# A nanobody against ferrous iron transport protein A

The target is ferrous iron transport protein A from Acidimicrobiales, possibly a single domain of it.

Target sequence: MPLSDVAVGTTAVVRAVTPTDNRLEVRLEHVGFIPGTTVTVERRAPLGDPTVYVLRGYRLGLRRESARLIEVEVVETATSGPKGAHR

Starting nanobody, numbered sequentially along the chain: QVQLQESGGGLVQAGGSLRLSCAASGTLSDFAPVGWYRQAPGKERELVASIFLDGSTNYADSVKGRFTISRDNAKNTVYLQMNSLKPEDTAVYYCAVVPLVVDVDDDDFRYWGQGTQVTVSS

Modelled complex:
């Protein structure tokens, strides 16, 4: 799923970056978005954009247009309960 | 704003070593990550190495095992140790920093140094 769709408080792992050109790919690599990188969605700004992500020891504000280029897989969070199963 | 000054470039024979320095006029903790780029004549700039606030690093495949990036926060300086140099490493080397809030579609989101020439003769 795109990183831009991951909910606040969730941790995800980068699987791929889908840039429109090589210059954008290099920029995303420089900020630390490489396959296997763990990213936590910390908060959204009051207007819903940009979103603050935590990765590689630092906080990074990204706009939705940038975050949607990053394909991630959600890691199960400690606060997640079973979705409707057995209840 | 931050100003970056590269140093340590020069002429070296193949198989030799150089250590590049990137000194920042501001506090590097306000800018992470830090990257080294290079640009050979007629080519686009390529990211060679980057270092993040947690100390983790990334390298281009062409330099893995030969180049090492490191950071000294007390001196506001990032280093690139280049060993086993090859003629194809000949380029202008630039350091760049990323501010903590960016739009990656904005060409101006990185702050660049002036560059230092590295020339590796055969």
């Amino acid at each position: 799923m795109p990183l831009s769709d991951v909910a606040v408080g969730t941790t995800a792992v980068v699987r791929a970056v889908t840039p429109t050109d090589n210059r954008l790919e290099v920029r995303l690599e420089h900020v630390g978005f490489i396959p296997g990188t763990t990213v936590t969605v910390e908060r959204r700004a009051p207007l819903g954009d940009p979103t603050v992500y935590v990765l590689r020891g630092y906080r990074l504000g990204l706009r939705r247009e940038s975050a949607r280029l990053i394909e991630v897989e959600v890691v199960e969070t400690a606060t997640s309960g079973p979705k409707g199963a057995h209840r | 704003q931050v100003q970056l000054q590269e140093s340590g470039g020069g002429l070296v024979q193949a198989g030799g070593s150089l250590r590049l320095s990137c000194a920042a006029s501001g506090t590097l903790s306000d800018f992470a990550p830090v990257g080294w780029y290079r640009q050979a004549p007629g080519k686009e700039r390529e990211l060679v190495a980057s270092i993040f606030l947690d100390g983790s690093t990334n390298y281009a495949d062409s330099v893995k095992g030969r180049f090492t990036i490191s950071r000294d926060n007390a001196k506001n300086t990032v280093y690139l140790q280049m060993n086993s140099l090859k003629p194809e490493d000949t380029a202008v080397y630039y350091c760049a920093v990323v501010p903590l809030v960016v739009d990656v579609d904005d060409d101006d989101f990185r702050y660049w140094g002036q560059g230092t020439q590295v020339t590796v003769s055969s």

All structures and changes in binding described here are predictions, not measurements.

## CDR3 at the target's strand

Round 1 makes the substitution L100W, and the predicted effect is neutral. In CDR3, Leu100 forms a main-chain hydrogen bond with Gly61 in a target strand, and Trp100 keeps it. That bond does not involve the side chain, which may be why the large ring adds nothing. Binder Asp105 also comes near the similarly charged target Glu65. The starting sequence remains the working design.

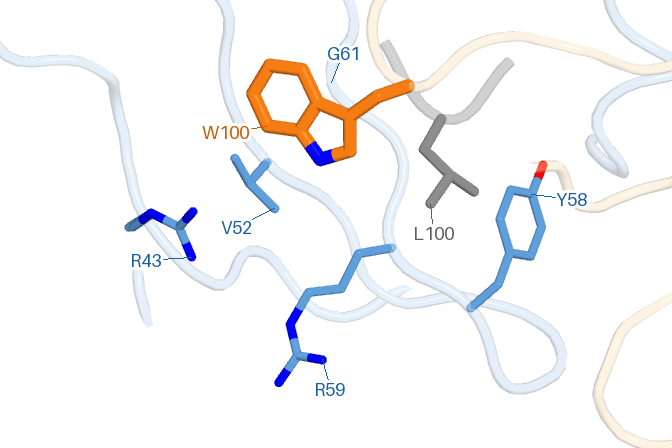
L100W near target Tyr58, Arg59 and Gly61, with the old side chain gray, the new one orange and target residues blue. These views use one predicted model apiece and draw its polar contacts as dashes; the description keeps to bonds found in a majority of the models.

## CDR2 at the target's Arg56 loop

Round 2 tests S56I, which is inferior by the score and is dropped. Binder Ser56 hydrogen-bonds to target Arg56, whereas the variant has no reliable modelled placement on the target. Isoleucine lacks a hydroxyl, so a plausible cost is putting a branched hydrocarbon where the arginine had a polar partner.

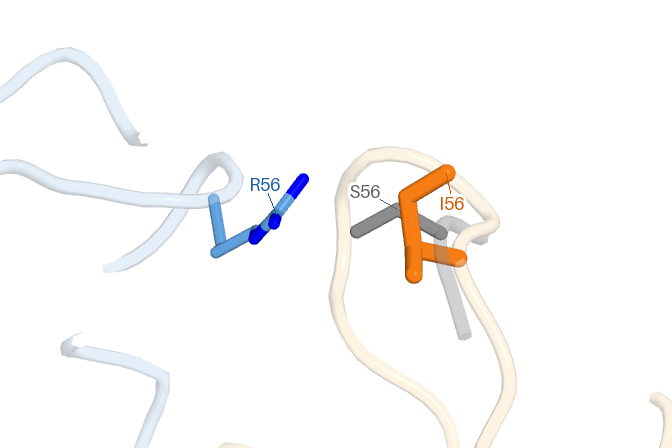
S56I beside target Arg56.

In round 3, G35P + D54A + N58Q has a negative predicted effect and is set aside. In the working design, Gly35 of CDR1 bonds through its backbone to target His30. In CDR2, Asp54 makes a main-chain bond with target Arg56, and Asn58 hydrogen-bonds to the same arginine. The variant's position is too uncertain to show what survives. Proline removes a backbone NH and alanine removes a charge, but no single substitution can be blamed.

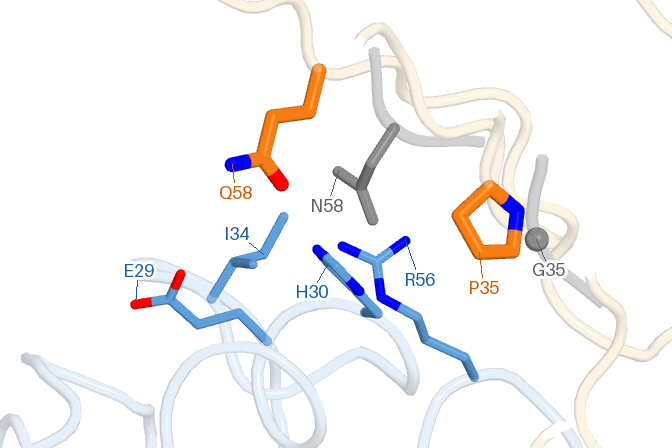
N58Q and G35P with target Glu29, His30, Ile34 and Arg56.

## CDR3 at the helical face

Round 4 combines V98I + L100P + F109W and is superior by the score. Binder Val98 lies against target His30 and Val31, while Ile98 touches only the valine. Pro100 preserves the main-chain bond to target Gly61. Trp109 keeps the phenylalanine's contact with target Arg27 and also reaches Val31. Nearby, binder Val104 loses target Ser66 and settles against Arg27.

Better nonpolar cover of target Val31 could explain the gain, as could a stiffer loop, but the credit belongs to the set. All three substitutions enter the working design.

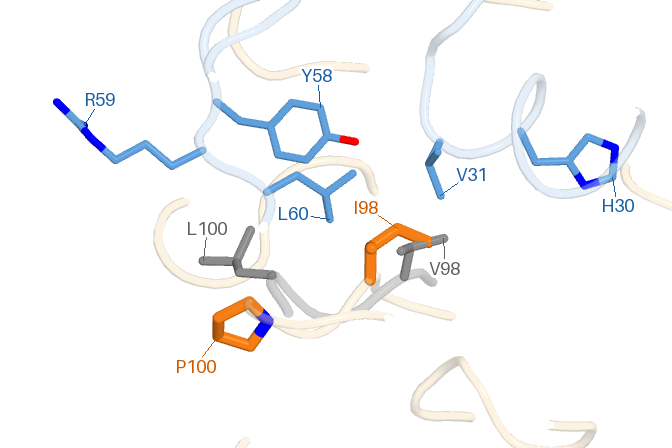
L100P and V98I near target His30, Val31, Tyr58, Arg59 and Leu60.

## CDR2 and the neighboring loops

Round 5, L53S + S56I + I98F + D105Q, is inferior by the score and is not kept. Binder Leu53 rests against target Gly57 and Tyr58, but the smaller serine reaches only the glycine. Ile56 merely grazes target Arg56, and binder Asn58 loses its bond to that residue too.

In CDR3, Phe98 adds contact with target His30. Gln105 meets target Leu24 and removes an acid from beside Glu65, although binder Asp103 now approaches that glutamate. The weakened hold on target Arg56 may outweigh the new contacts, consistent with S56I alone.

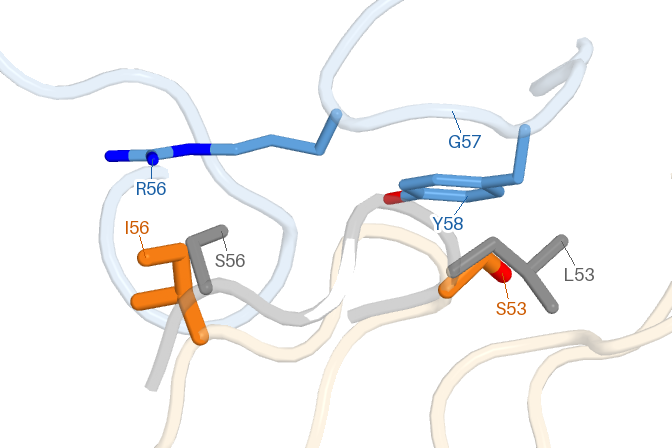
L53S and S56I beside target Arg56, Gly57 and Tyr58.

For round 6, P33A + D54W + I98Y + R110L, the predicted effect is strongly negative. Beforehand, binder Pro33 touches target Tyr58, Asp54 holds Arg56, Ile98 covers Val31, and Arg110 only brushes His30. Afterward, the model cannot place the nanobody with any certainty. Large rings at binder positions 54 and 98 may crowd the interface, though this combination cannot establish that. The variant is discarded.

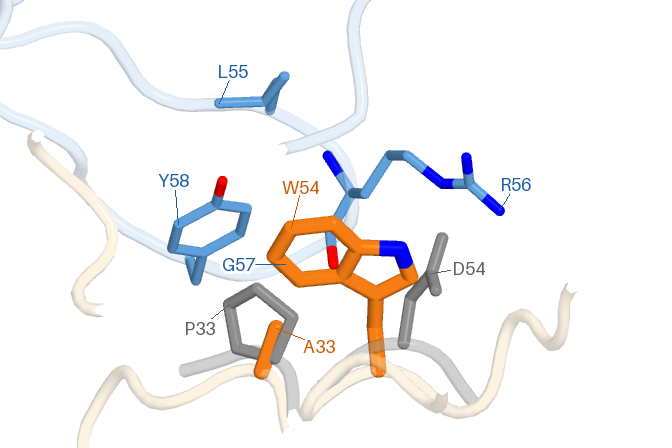
D54W and P33A, with the variant laid onto the earlier design's pose, near target Leu55, Arg56, Gly57 and Tyr58.

Round 7 introduces F52L + I98G + P100T, which is far inferior by the score and goes no further. The ring of binder Phe52 spans target Val31, Gly32, Arg56 and Tyr58, while Ile98 also touches Val31 and Pro100 bonds to Gly61. No dependable complex emerges for the variant. It plausibly loses nonpolar surface around target Val31 while also loosening CDR3.

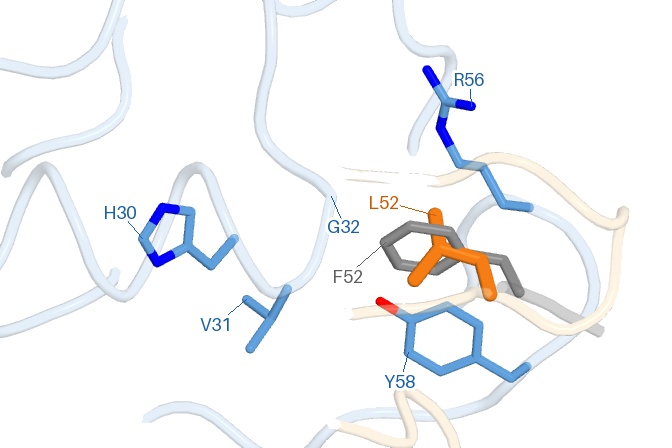
F52L among target His30, Val31, Gly32, Arg56 and Tyr58.

Round 8 makes D54Y alone, with a strongly negative predicted effect, so Asp54 stays. The aspartate lies against target Arg56 and shares a main-chain bond with it, while the tyrosine variant finds no well-defined placement. Tyrosine could in principle make the same backbone bond. The likelier problem is its bulk, the missing negative charge, or a change in the CDR2 turn.

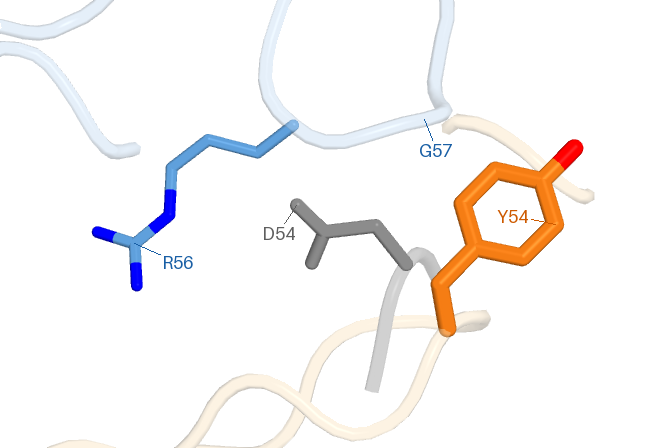
D54Y, with the variant laid onto the earlier design's pose, beside target Arg56 and Gly57.

In round 9, A32G + D54H + I98T is inferior by the score and is left behind. Binder Ala32 touches target Tyr58, which glycine scarcely reaches. His54 contacts target Gly57 and gives up the aspartate's bond and contact with Arg56. Thr98 still meets target Val31, with a more polar side chain, and binder Pro33 joins it there. Each substitution could contribute, including through the lost bond to target Arg56.

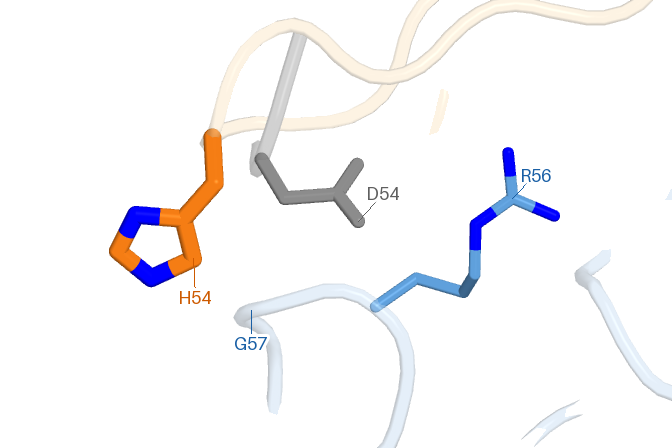
D54H beside target Arg56 and Gly57.

Round 10 tries D54F, and the predicted effect is strongly negative. The defined contact between binder Asp54 and target Arg56 gives way to an unresolved arrangement, and the aspartate is retained. Since phenylalanine fares like tyrosine, the tyrosine's hydroxyl is unlikely to be the cause. Together with the alanine, tryptophan and histidine combinations, this suggests a preference for a compact, acidic residue.

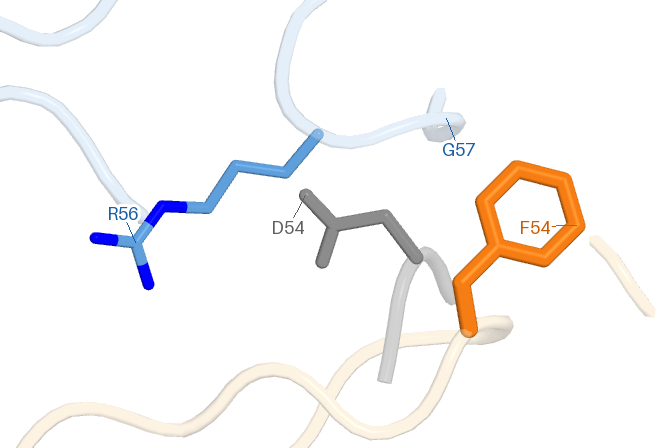
D54F beside target Arg56 and Gly57.

Round 11, F52L + L53I + P99G + D105Y, is far inferior by the score and is not adopted. Binder Phe52 and Leu53 together cover the target's Arg56 to Tyr58 stretch. In CDR3, Pro99 only skims target Leu60, and Asp105 sits near Glu65. The variant's contacts cannot be read reliably. Removing the acid might ease repulsion, but reshaping the CDR2 pair and making CDR3 more flexible could cost more.

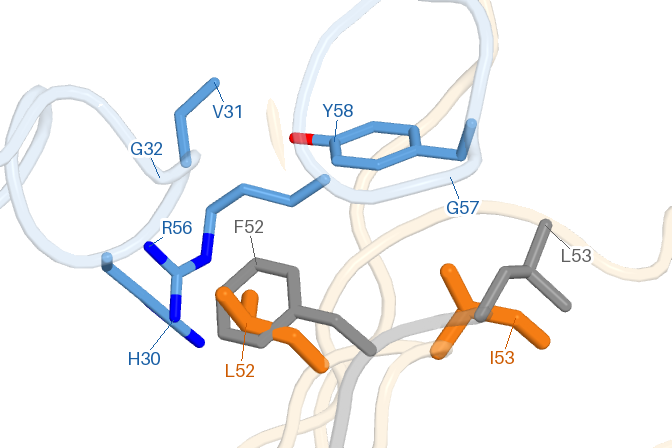
F52L and L53I near target Val31, Gly32, Arg56, Gly57 and Tyr58.

## The middle of CDR3

Round 12 makes V101N, which is far superior by the score and joins the working design. Binder Val101 touches target Pro50, whereas Asn101 has no persistent partner on the target.

The interface shifts around it. Binder Asp103 gains a salt bridge with target Arg63, framework Glu44 gains one with target Arg23, and binder Val104 moves from target Leu28 to Val31. Binder Pro100 loses its bond to target Gly61, and Val102 leaves Leu60. The asparagine's own contacts do not explain the gain. It may suit an exposed position better than valine and let the loop adopt a shape that pairs charges more effectively.

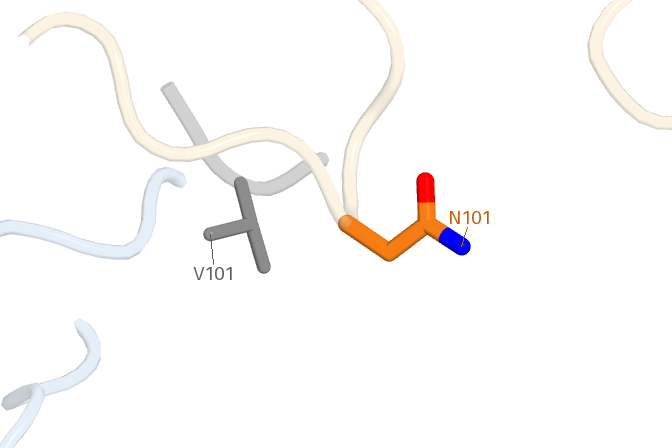
V101N, with the old binder laid onto the new pose and no target residue close enough to be drawn.

## CDR2 and the tip of CDR3

In round 13, F52H has a strongly negative predicted effect, and Phe52 stays. Histidine keeps contact with target Gly32 and Arg56 but loses Val31 and Tyr58. Binder Trp109 also leaves target Val31. Binder Pro33 reaches that valine, and Pro33 and Gly35 gain backbone bonds to target His30, evidently without making up the loss. This isolated substitution suggests that a smaller, polar ring cannot bridge the target's helix and strand as phenylalanine does.

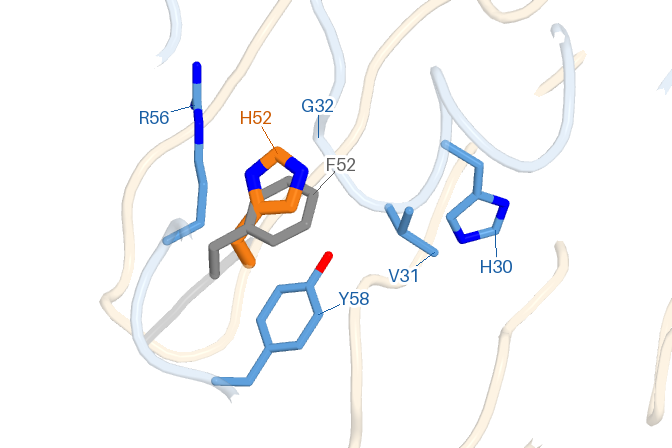
F52H among target His30, Val31, Gly32, Arg56 and Tyr58.

Round 14 brings F52M + N58T + V104I + D106L, a combination far inferior by the score. It replaces binder Phe52, the Asn58 that bonds to target Arg56, the Val104 that touches target Val31 and Leu62, and an Asp106 that hardly reaches target Arg27. The modelled position becomes uncertain, and the set is dropped. Flexible methionine may be a poor substitute for the flat ring, but its share of the loss is unknown.

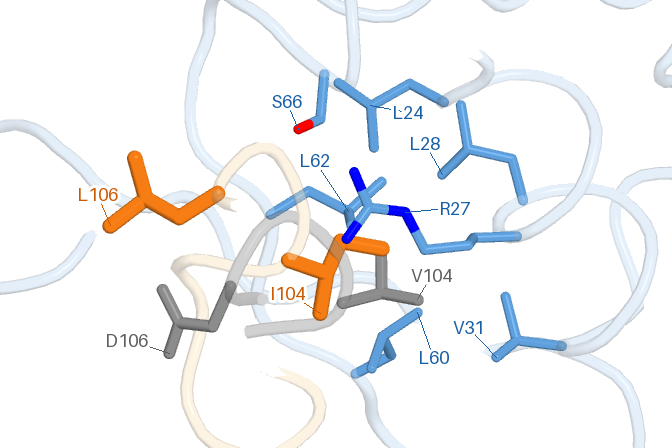
V104I and D106L near target Leu24, Arg27, Leu28, Val31 and Leu62.

With F52E + T57S + N58R + V104P in round 15, the predicted effect is strongly negative, and the working design is unchanged. Binder Thr57 has only marginal contact with target Arg56, but Phe52, Asn58 and Val104 all have clear roles. The variant yields no trustworthy arrangement. Glutamate would bring charge to the nonpolar patch around target Val31, and binder Arg58 could repel target Arg56. The proline's effect cannot be separated from these.

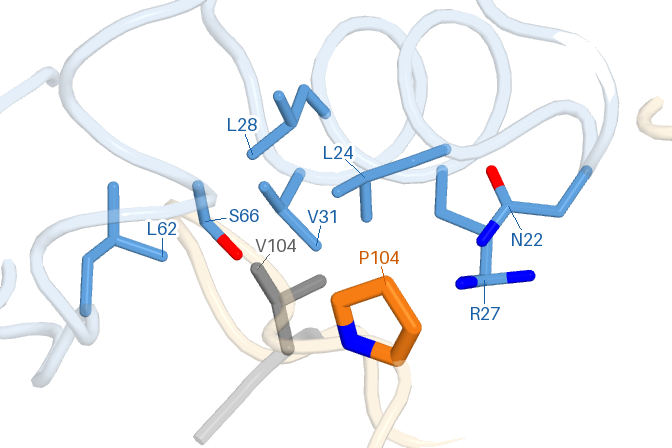
V104P, with the variant laid onto the earlier design's pose, near target Leu24, Arg27, Leu28, Val31 and Leu62.

Round 16 tests D30S + N58D + V104P + W109F, which is superior by the score and becomes the working design. Binder Asp58 turns the hydrogen bond with target Arg56 into a salt bridge. Pro104 keeps the valine's contacts with target Val31 and Leu62, adds Arg27 and Leu28, and bonds to Arg27 through its backbone. Phe109 touches target Arg27 and Val31 just as tryptophan does, and binder position 30 stays clear of the target before and after.

Binder Asp105 gains a salt bridge with target Arg27, while Asp103 takes over its hydrogen bond to target Ser66. Charge pairing and a snugger loop tip plausibly contribute, though neither is isolated. V104P also appears in round 15, so a poor combination need not rule out each of its members.

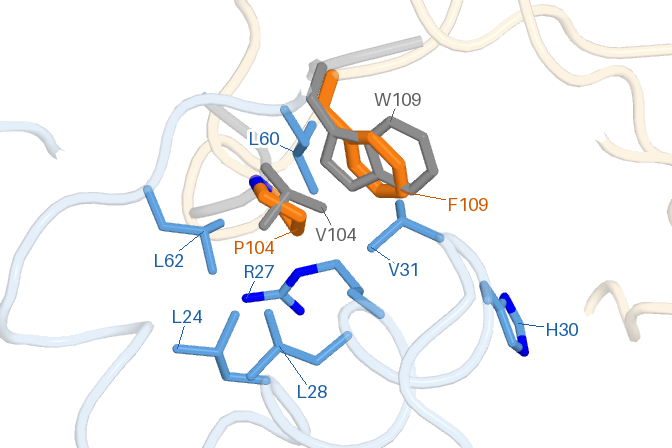
V104P and W109F near target Arg27, Leu28, Val31 and Leu62.

Round 17, T57D + D58Q + I98L + R110V, is inferior by the score and is not carried forward. Binder Asp57 makes a backbone bond to target Arg56, which threonine only grazes. Gln58 exchanges the salt bridge with that arginine for a hydrogen bond, and also touches target Ile34 and bonds to the backbone of Glu29. Leu98 still meets target Val31, while Val110 loses the arginine's faint contact with His30.

Binder Pro100 regains its bond to target Gly61, but Asp105 loses its salt bridge with target Arg27. The lost charge pairs may matter more than the added neutral contacts.

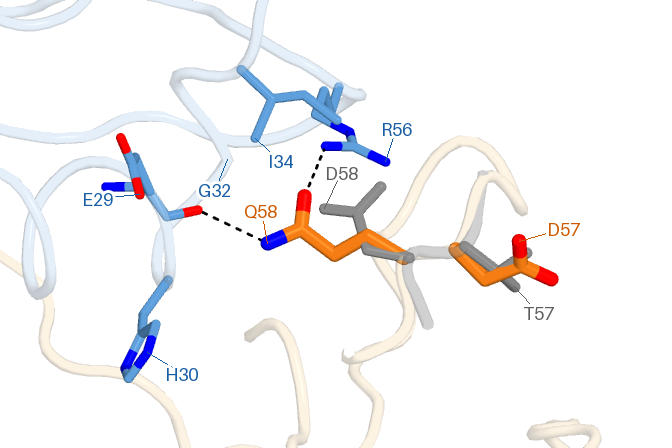
D58Q and T57D near target Glu29, His30, Gly32, Ile34 and Arg56.

## The whole interface

The best design comes from round 16. It is far superior to the start by the score, and its interface is predicted with confidence. It carries D30S + N58D + V98I + L100P + V101N + V104P, with position 109 back at phenylalanine.

Final sequence: QVQLQESGGGLVQAGGSLRLSCAASGTLSSFAPVGWYRQAPGKERELVASIFLDGSTDYADSVKGRFTISRDNAKNTVYLQMNSLKPEDTAVYYCAVIPPNVDPDDDDFRYWGQGTQVTVSS

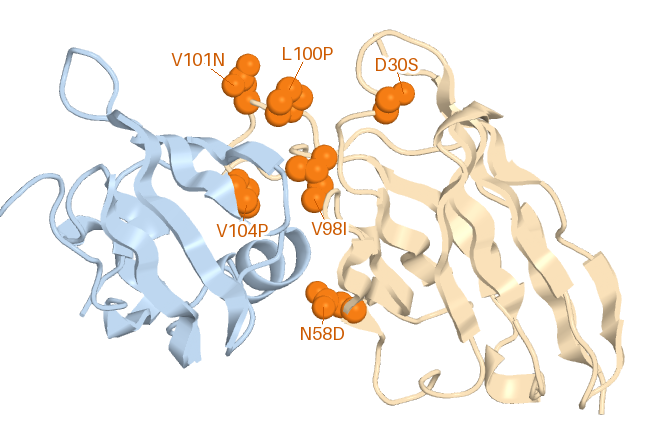
The final complex, with the target pale blue, the binder pale orange and side chains that differ from the start as orange spheres.

The predictions favor a nonpolar center around target Val31, covered by binder Phe52, Ile98, Pro104 and Phe109. Phe52 has the clearest support, since histidine alone is strongly unfavorable and every combination replacing it fares badly. Binder Pro33 and Leu53 extend the cover to target Tyr58, while framework Tyr37 and Leu47 meet target His30, a pairing no round tests.

Around that center, they favor small polar and acidic side chains facing the target's arginines. Binder Asp54, Ser56 and Asp58 surround target Arg56, and Asp103 and Asp105 serve target Arg63 and Arg27. At binder position 101, asparagine is preferred to valine despite making no lasting contact.

The predictions argue against aromatic rings at binder position 54, isoleucine at 56, and smaller or polar replacements at 52. More tentatively, they discourage trading the salt bridges to target Arg56 and Arg27 for additional neutral contacts.